A serine at the start of a helix is the signature residue of this target, an acyl carrier protein from Actinomycetes, since that is where the family carries its phosphopantetheine arm. The binder is a 123-residue nanobody.

Target sequence: MRELTQQVAELVARNARAGTGDDGADLDTPLRDRGVDSLTVAGVIVDIERTFGVRFPAALITADTFTSVRSVAAAVEELTRREQDA

Starting nanobody: QVQLQESGGGLVQAGGSLRLTCALSERTRSAFVKGWFRQPPGKEREFVASLDRIFDDIHYTDSVKGRFTISRDNAENTLYLQMNSLKTEDTAVYYCAAGLGDLYRSGDDVLYWGQGTQVTVSS

This is the structural model for those sequences.
Amino acid sequence: MRELTQQVAELVARNARAGTGDDGADLDTPLRDRGVDSLTVAGVIVDIERTFGVRFPAALITADTFTSVRSVAAAVEELTRREQDA
Amino acid sequence: QVQLQESGGGLVQAGGSLRLTCALSERTRSAFVKGWFRQPPGKEREFVASLDRIFDDIHYTDSVKGRFTISRDNAENTLYLQMNSLKTEDTAVYYCAAGLGDLYRSGDDVLYWGQGTQVTVSS
């Protein structure tokens, strides 16, 4: 597992109420099934922006982006690539 | 600084239509639930409609279901309320709102309010 993906998994788990000490490494479990709501997503975005030094644009704040840990991590990878290329 | 700005209100005859528009500031991007509330004369502000773009949930208060449609244009960052088959009971100041959580349950989760636009439905 990539370090970035592990960091994203940890951020999601920290913000989700139902994210107990279970195996949260399942990258494809739908976030809605893990107790993630819109308030949780707001917290995840804040933590991502702080952790990775990126800015989450409104265009990426979509159901597709926040489907799973895997989809969030893919968006973060793209955002960090854009910052490095600037 | 205006974060949400409504337009499109006015005077209309019962049975008519209006389309309200709300310009959404980039600062509201983290308030993923957008909605419309209204305040009828002499009454408390009440929920009308909401749209949660993260989970694709849309809610309407019962009195407007089938007549009003909430929608959004991401390219222009604009929220709409199409109001058809208007009734005199729809007369109110209409507010655009943005927040988190279930706006249809409580306006206390609203983080940003618009200035309001008057809708008056005459018989």
């Amino acid at each position: 597992m990539r370090e970035l993906t592990q960091q994203v998994a940890e951020l999601v788990a920290r913000n989700a109420r139902a994210g107990t000490g279970d195996d949260g490494a399942d990258l494809d479990t739908p976030l809605r099934d893990r107790g993630v709501d819109s308030l949780t997503v707001a917290g995840v975005i804040v933590d991502i922006e702080r952790t990775f030094g990126v800015r989450f644009p409104a265009a990426l704040i979509t159901a597709d982006t926040f489907t799973s840990v895997r989809s969030v991590a893919a968006a973060v990878e793209e955002l960090t690539r854009r910052e490095q290329d600037a | 600084q205006v974060q949400l700005q409504e337009s499109g209100g006015g005077l209309v005859q019962a049975g008519g239509s209006l389309r309200l528009t709300c310009a959404l500031s980039e600062r509201t991007r983290s308030a993923f639930v957008k909605g419309w509330f209204r305040q009828p004369p002499g009454k408390e502000r009440e929920f009308v409609a909401s749209l949660d773009r993260i989970f694709d949930d849309i809610h309407y208060t019962d009195s407007v279901k089938g007549r009003f449609t909430i929608s959004r244009d991401n390219a222009e960052n604009t929220l709409y309320l199409q109001m058809n088959s208007l009734k005199t009971e729809d007369t109110a100041v209409y507010y655009c709102a943005a927040g988190l959580g279930d706006l249809y349950r409580s306006g206390d989760d609203v983080l940003y309010w618009g200035q309001g636009t008057q809708v008056t439905v005459s018989s």

All structures and binding effects here are predicted rather than measured, so they could be mistaken. Numbering is sequential along each chain, not by antibody convention, and residues are the binder's unless marked as the target's. The starting design, which has no reliable placement on the target, begins as the current lead.

With R27->S in CDR1, predicted affinity is about retained. Neither version settles on the target, so there are no contacts to compare, and R27 stays.

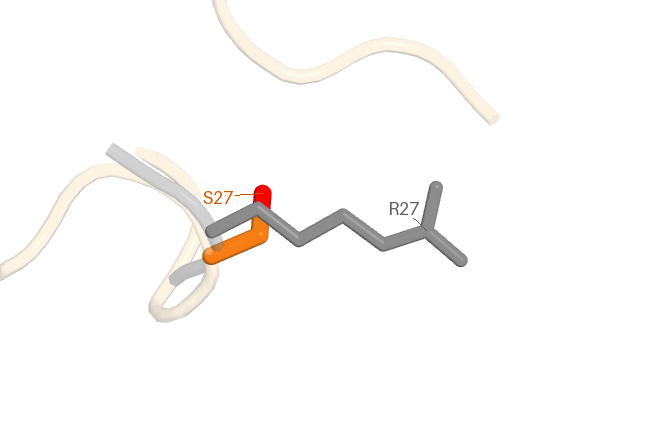
R27->S, with no target residue near enough to draw; close-ups show old side chains in gray, new ones in orange and target residues in blue. Throughout, dashed lines are the polar contacts of just the one model drawn; the text follows the consensus of the predictions, so the two can differ.

Where F55->N + D57->W is made in CDR2, predicted affinity slips. One position loses an aromatic ring and the other trades its charge for one, but without a trustworthy complex I can't blame either.

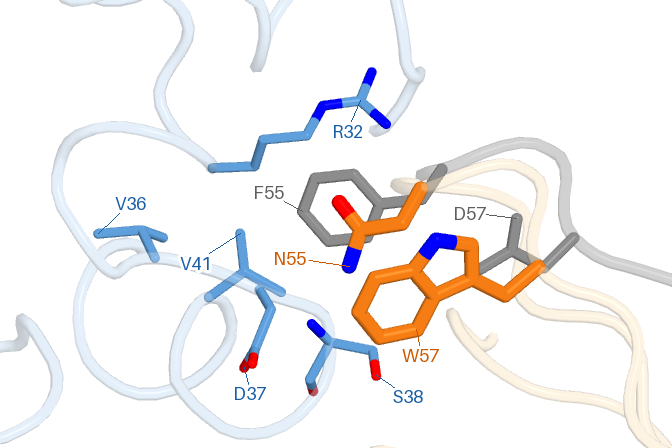
F55->N + D57->W with target R32, V36, D37, S38 and V41.

Carrying F32->L in CDR1, the modelled complex appears about as stable as the current lead. This candidate does find a defined position, with leucine against target S38 (the signature serine), V41 and A42. An aliphatic side chain suits that largely nonpolar helix face, but the substitution isn't adopted.

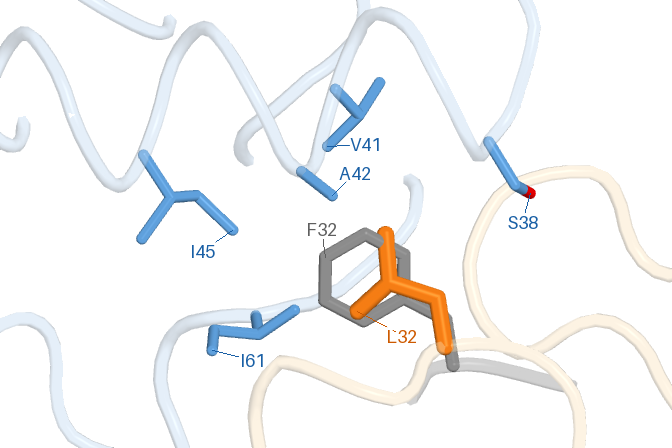
F32->L with target S38, V41, A42, I45 and I61.

The predicted affinity of F32->S, set against the current lead, comes out even. The small, polar serine only grazes target S38, so bulk here seems to matter little in this background. F32 stays.

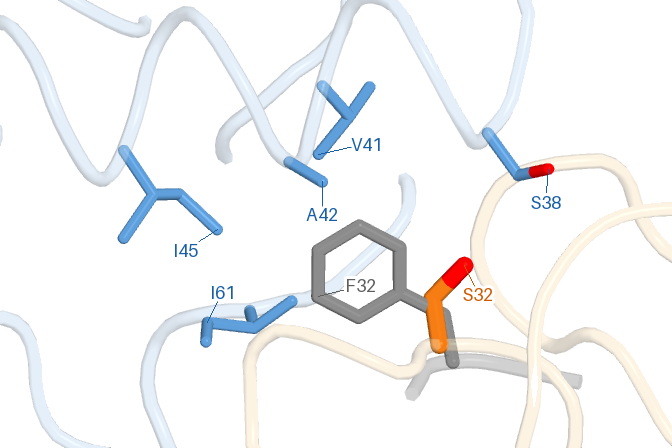
F32->S with target S38, V41, A42, I45 and I61.

If I had to sum up the prediction for R29->L + S30->G in a word, it'd be worse. CDR1 loses a positive charge and gains a flexible glycine. Either could hurt, and there are no dependable contacts to decide between them.

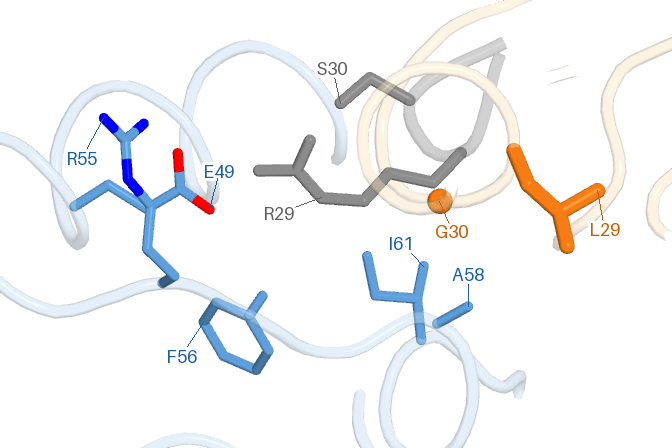
R29->L + S30->G with target E49, R55, F56, A58 and I61.

With R29->Y, predicted affinity is diminished versus the current lead. The docking remains uncertain, but this single substitution suggests that arginine offers something a neutral ring can't, perhaps charge or reach.

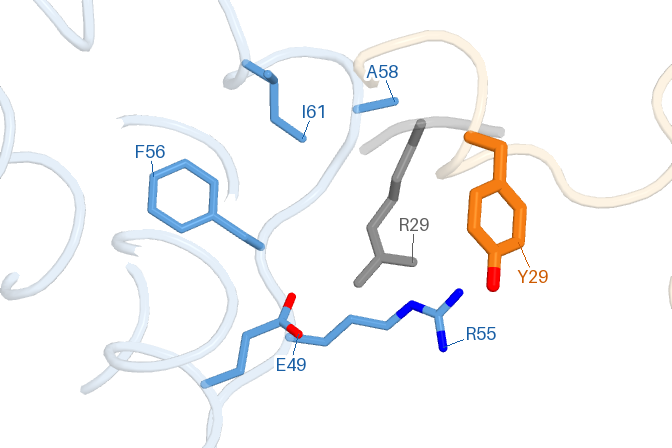
R29->Y with target E49, R55, F56, A58 and I61.

Where D56->E is made in CDR2, predicted affinity is roughly preserved. The side chain grows by one methylene and stays negative, the nanobody remains unsettled, and the current lead stands.

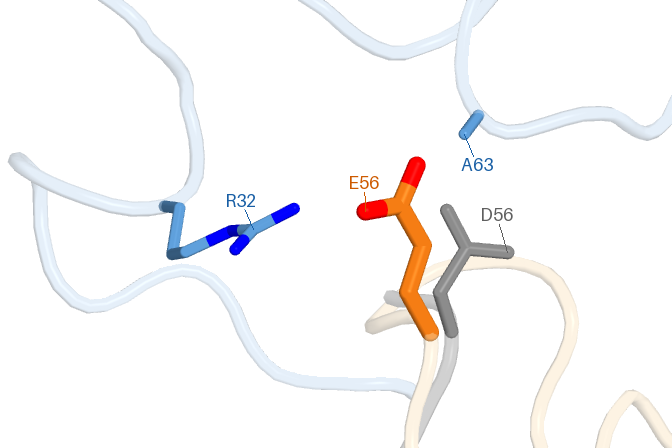
D56->E with target R32 and A63.

Carrying V33->P + D57->N, the modelled complex appears less stable than the current lead. Proline constrains the CDR1 backbone and asparagine removes a CDR2 charge, but no reliable interface shows which matters.

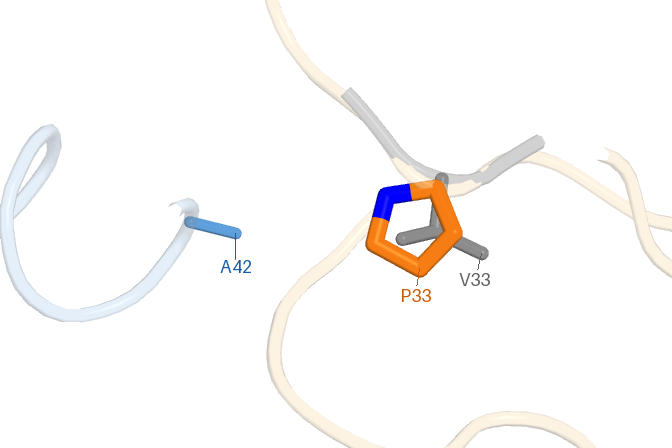
V33->P with target A42, the old binder superimposed on the new placement.

The predicted affinity of V33->I comes out ahead, and this candidate becomes the current lead. The nanobody now has a defined position, yet I33 only brushes target S38. That hardly explains the gain, so my guess is that the extra methyl group helps organize CDR1.

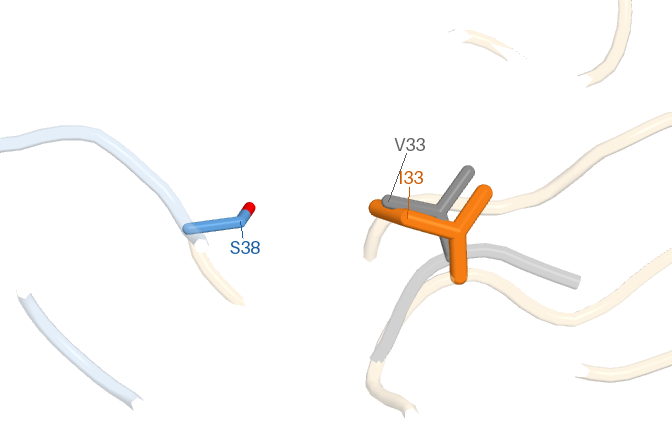
V33->I with target S38.

In a word, the prediction for F32->H + I33->L is worse. In the current lead, F32 lies across target S38, V41, A42, I45 and I61, while this candidate has no dependable placement. Histidine may be too polar for that patch, or leucine may support the loop less well than beta-branched isoleucine.

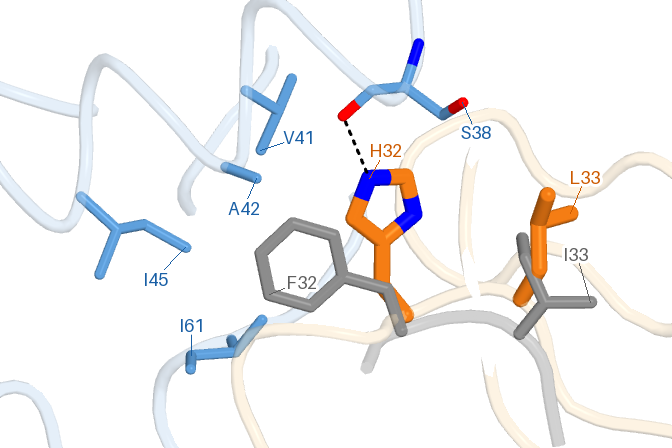
F32->H + I33->L with target S38, V41, A42, I45 and I61.

With D56->R + D57->E, predicted affinity is improved, and both substitutions carry forward. D56 only skimmed target R32 and A63, and D57 had no lasting partner. Now R56 rests on target A63 and forms a salt bridge with target D64, while E57 forms one with target R32.

Matching opposite charges is a plausible explanation, though I can't divide the credit. Elsewhere, the backbone of G101 gains a hydrogen bond to target S38, and F32 loses contact with target I45.

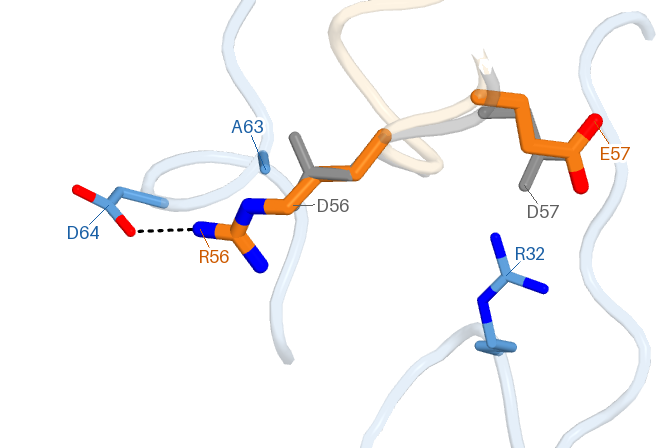
D56->R + D57->E with target R32, A63 and D64.

Where R29->Y + F55->Y is made, predicted affinity drops sharply, and the complex loses its defined arrangement. In the current lead, R29 forms a salt bridge with target E49, hydrogen-bonds to the backbone of target F56, and lies against target A58, I61 and R55, despite the last one's like charge. F55 nestles against target R32, D37 and V41, with a backbone hydrogen bond to that arginine.

Tyrosine can't replace the salt bridge at 29, which fits the earlier loss from R29->Y alone. Whether the added hydroxyl at 55 also costs something is unresolved.

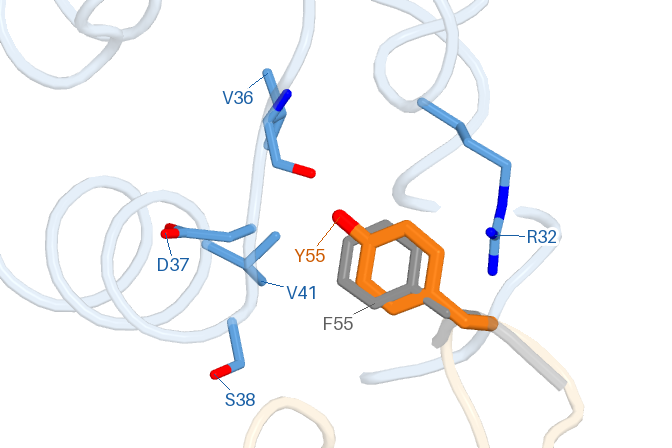
F55->Y with target R32, V36, D37, S38 and V41, the variant superimposed on the earlier design's placement.

Carrying R53->I in CDR2, the modelled complex appears more stable, making this the current lead. The main-chain hydrogen bond with target A63 survives, and isoleucine adds contact with target I61. A compact hydrophobe probably suits that nonpolar neighbor better than a long, charged side chain.

Wider shifts may also contribute. E26 meets target A58, F32 regains target I45, and D52 hydrogen-bonds to target S38. Meanwhile I54 lets go of target T62, and L100 of target S38 and A42.

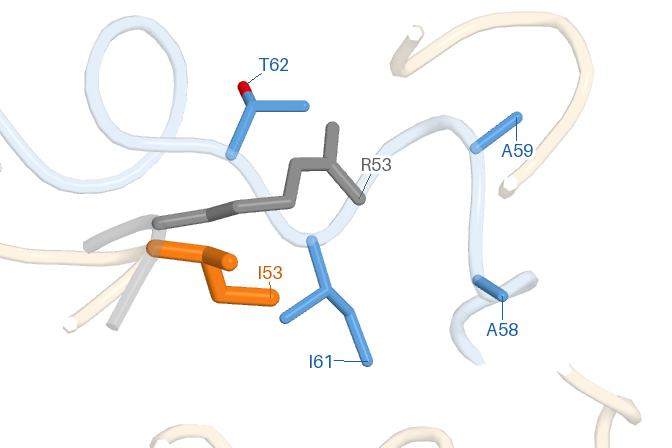
R53->I with target A58, A59, I61 and T62.

The predicted affinity of T28->I in CDR1 comes out far behind the current lead. Neither residue touches the target consistently, so contacts don't explain it. Threonine's hydroxyl might help shape the loop that presents R29.

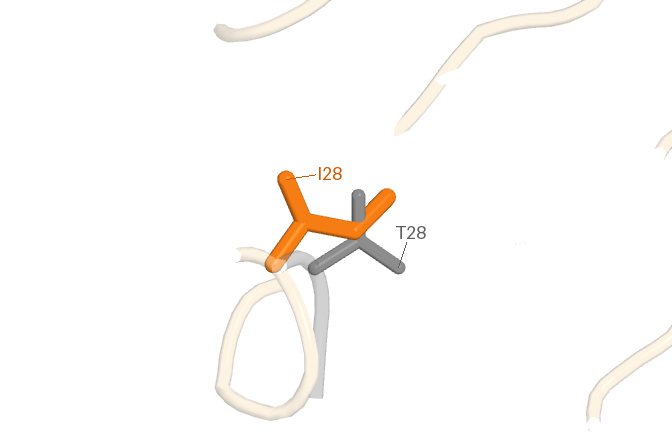
T28->I, with no target residue near enough to draw.

My one-word summary of the prediction for D52->N + R56->I is neutral, so the current lead stays. N52 keeps the hydrogen bond to target S38, suggesting that the bond needs no charge. I56 still rests on target A63 but can't pair with target D64, and F55 loses target V41. The salt bridge at 56 therefore looks dispensable, unless N52 is compensating.

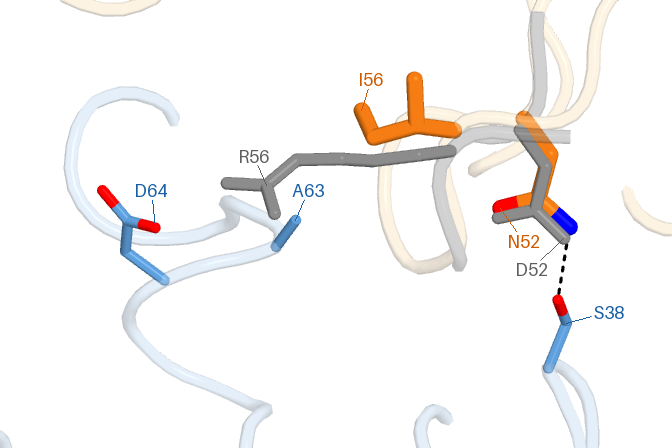
D52->N + R56->I with target S38, A63 and D64.

With F32->L + E57->D, predicted affinity is improved, and this candidate takes over as the current lead. L32 keeps target S38, V41 and A42 while giving up target I45 and I61. E57 was by now only grazing target R32, whereas the shorter D57 makes a salt bridge with it. I54 also recovers target T62, and L100 recovers target A42.

F32->L alone was neutral in the starting design, so the gain could come from the aspartate, the pairing or the changed background.

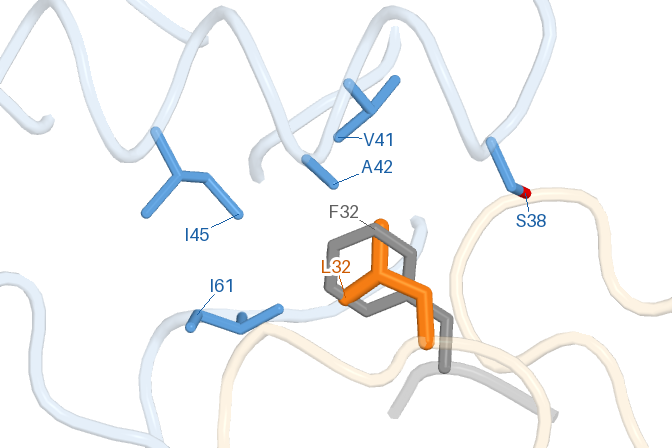
F32->L with target S38, V41, A42, I45 and I61.

Where R27->S is made on this lead, predicted affinity is about preserved. Neither side chain holds a contact with the target, which fits the earlier indifference at this position, and R27 stays.

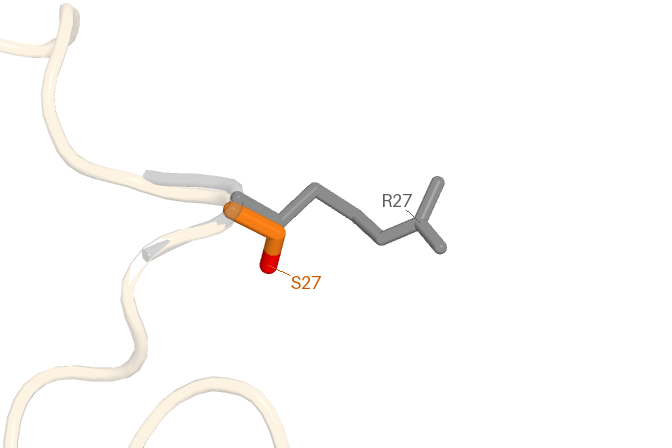
R27->S, with no target residue within drawing range.

The best design overall is the starting nanobody with F32->L + V33->I + R53->I + D56->R, position 57 having returned to aspartate. It is predicted to bind far better than the start, through a confidently modelled interface.

Final sequence: QVQLQESGGGLVQAGGSLRLTCALSERTRSALIKGWFRQPPGKEREFVASLDIIFRDIHYTDSVKGRFTISRDNAENTLYLQMNSLKTEDTAVYYCAAGLGDLYRSGDDVLYWGQGTQVTVSS

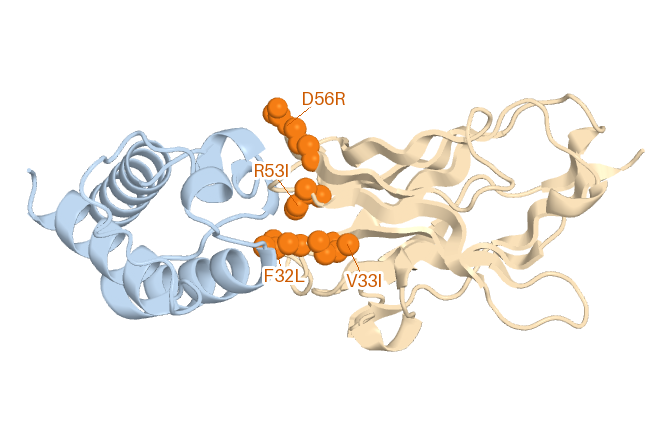
The whole final complex, with the target pale blue, the binder pale orange and side chains that differ from the start as orange spheres.

For this target, the predictions favor a hydrophobic center. L32 covers target S38, V41 and A42, and L100 in CDR3 covers target L39 and A42. I54 meets target V41, I61, T62 and F66, while the F55 ring sits against target L31, R32, V36, D37 and V41. Isoleucine is preferred at 33 and 53, possibly for loop shape, since the only steady contact either retains is the main-chain bond from 53 to target A63.

Around that center, they favor complementary polar groups: arginine at 29 for target E49, an acid at 57 for target R32, and a hydrogen-bonding side chain at 52 for target S38. Position 56 should reach target A63, with a bridge to target D64 apparently optional. E26 and framework R72 add hydrogen bonds to the target's backbone.

The predictions argue against replacing R29 or putting isoleucine at 28. I'd also be wary of histidine at 32, proline or leucine at 33, replacing F55 and removing the acid at 57, although each of those lost only as half of a pair.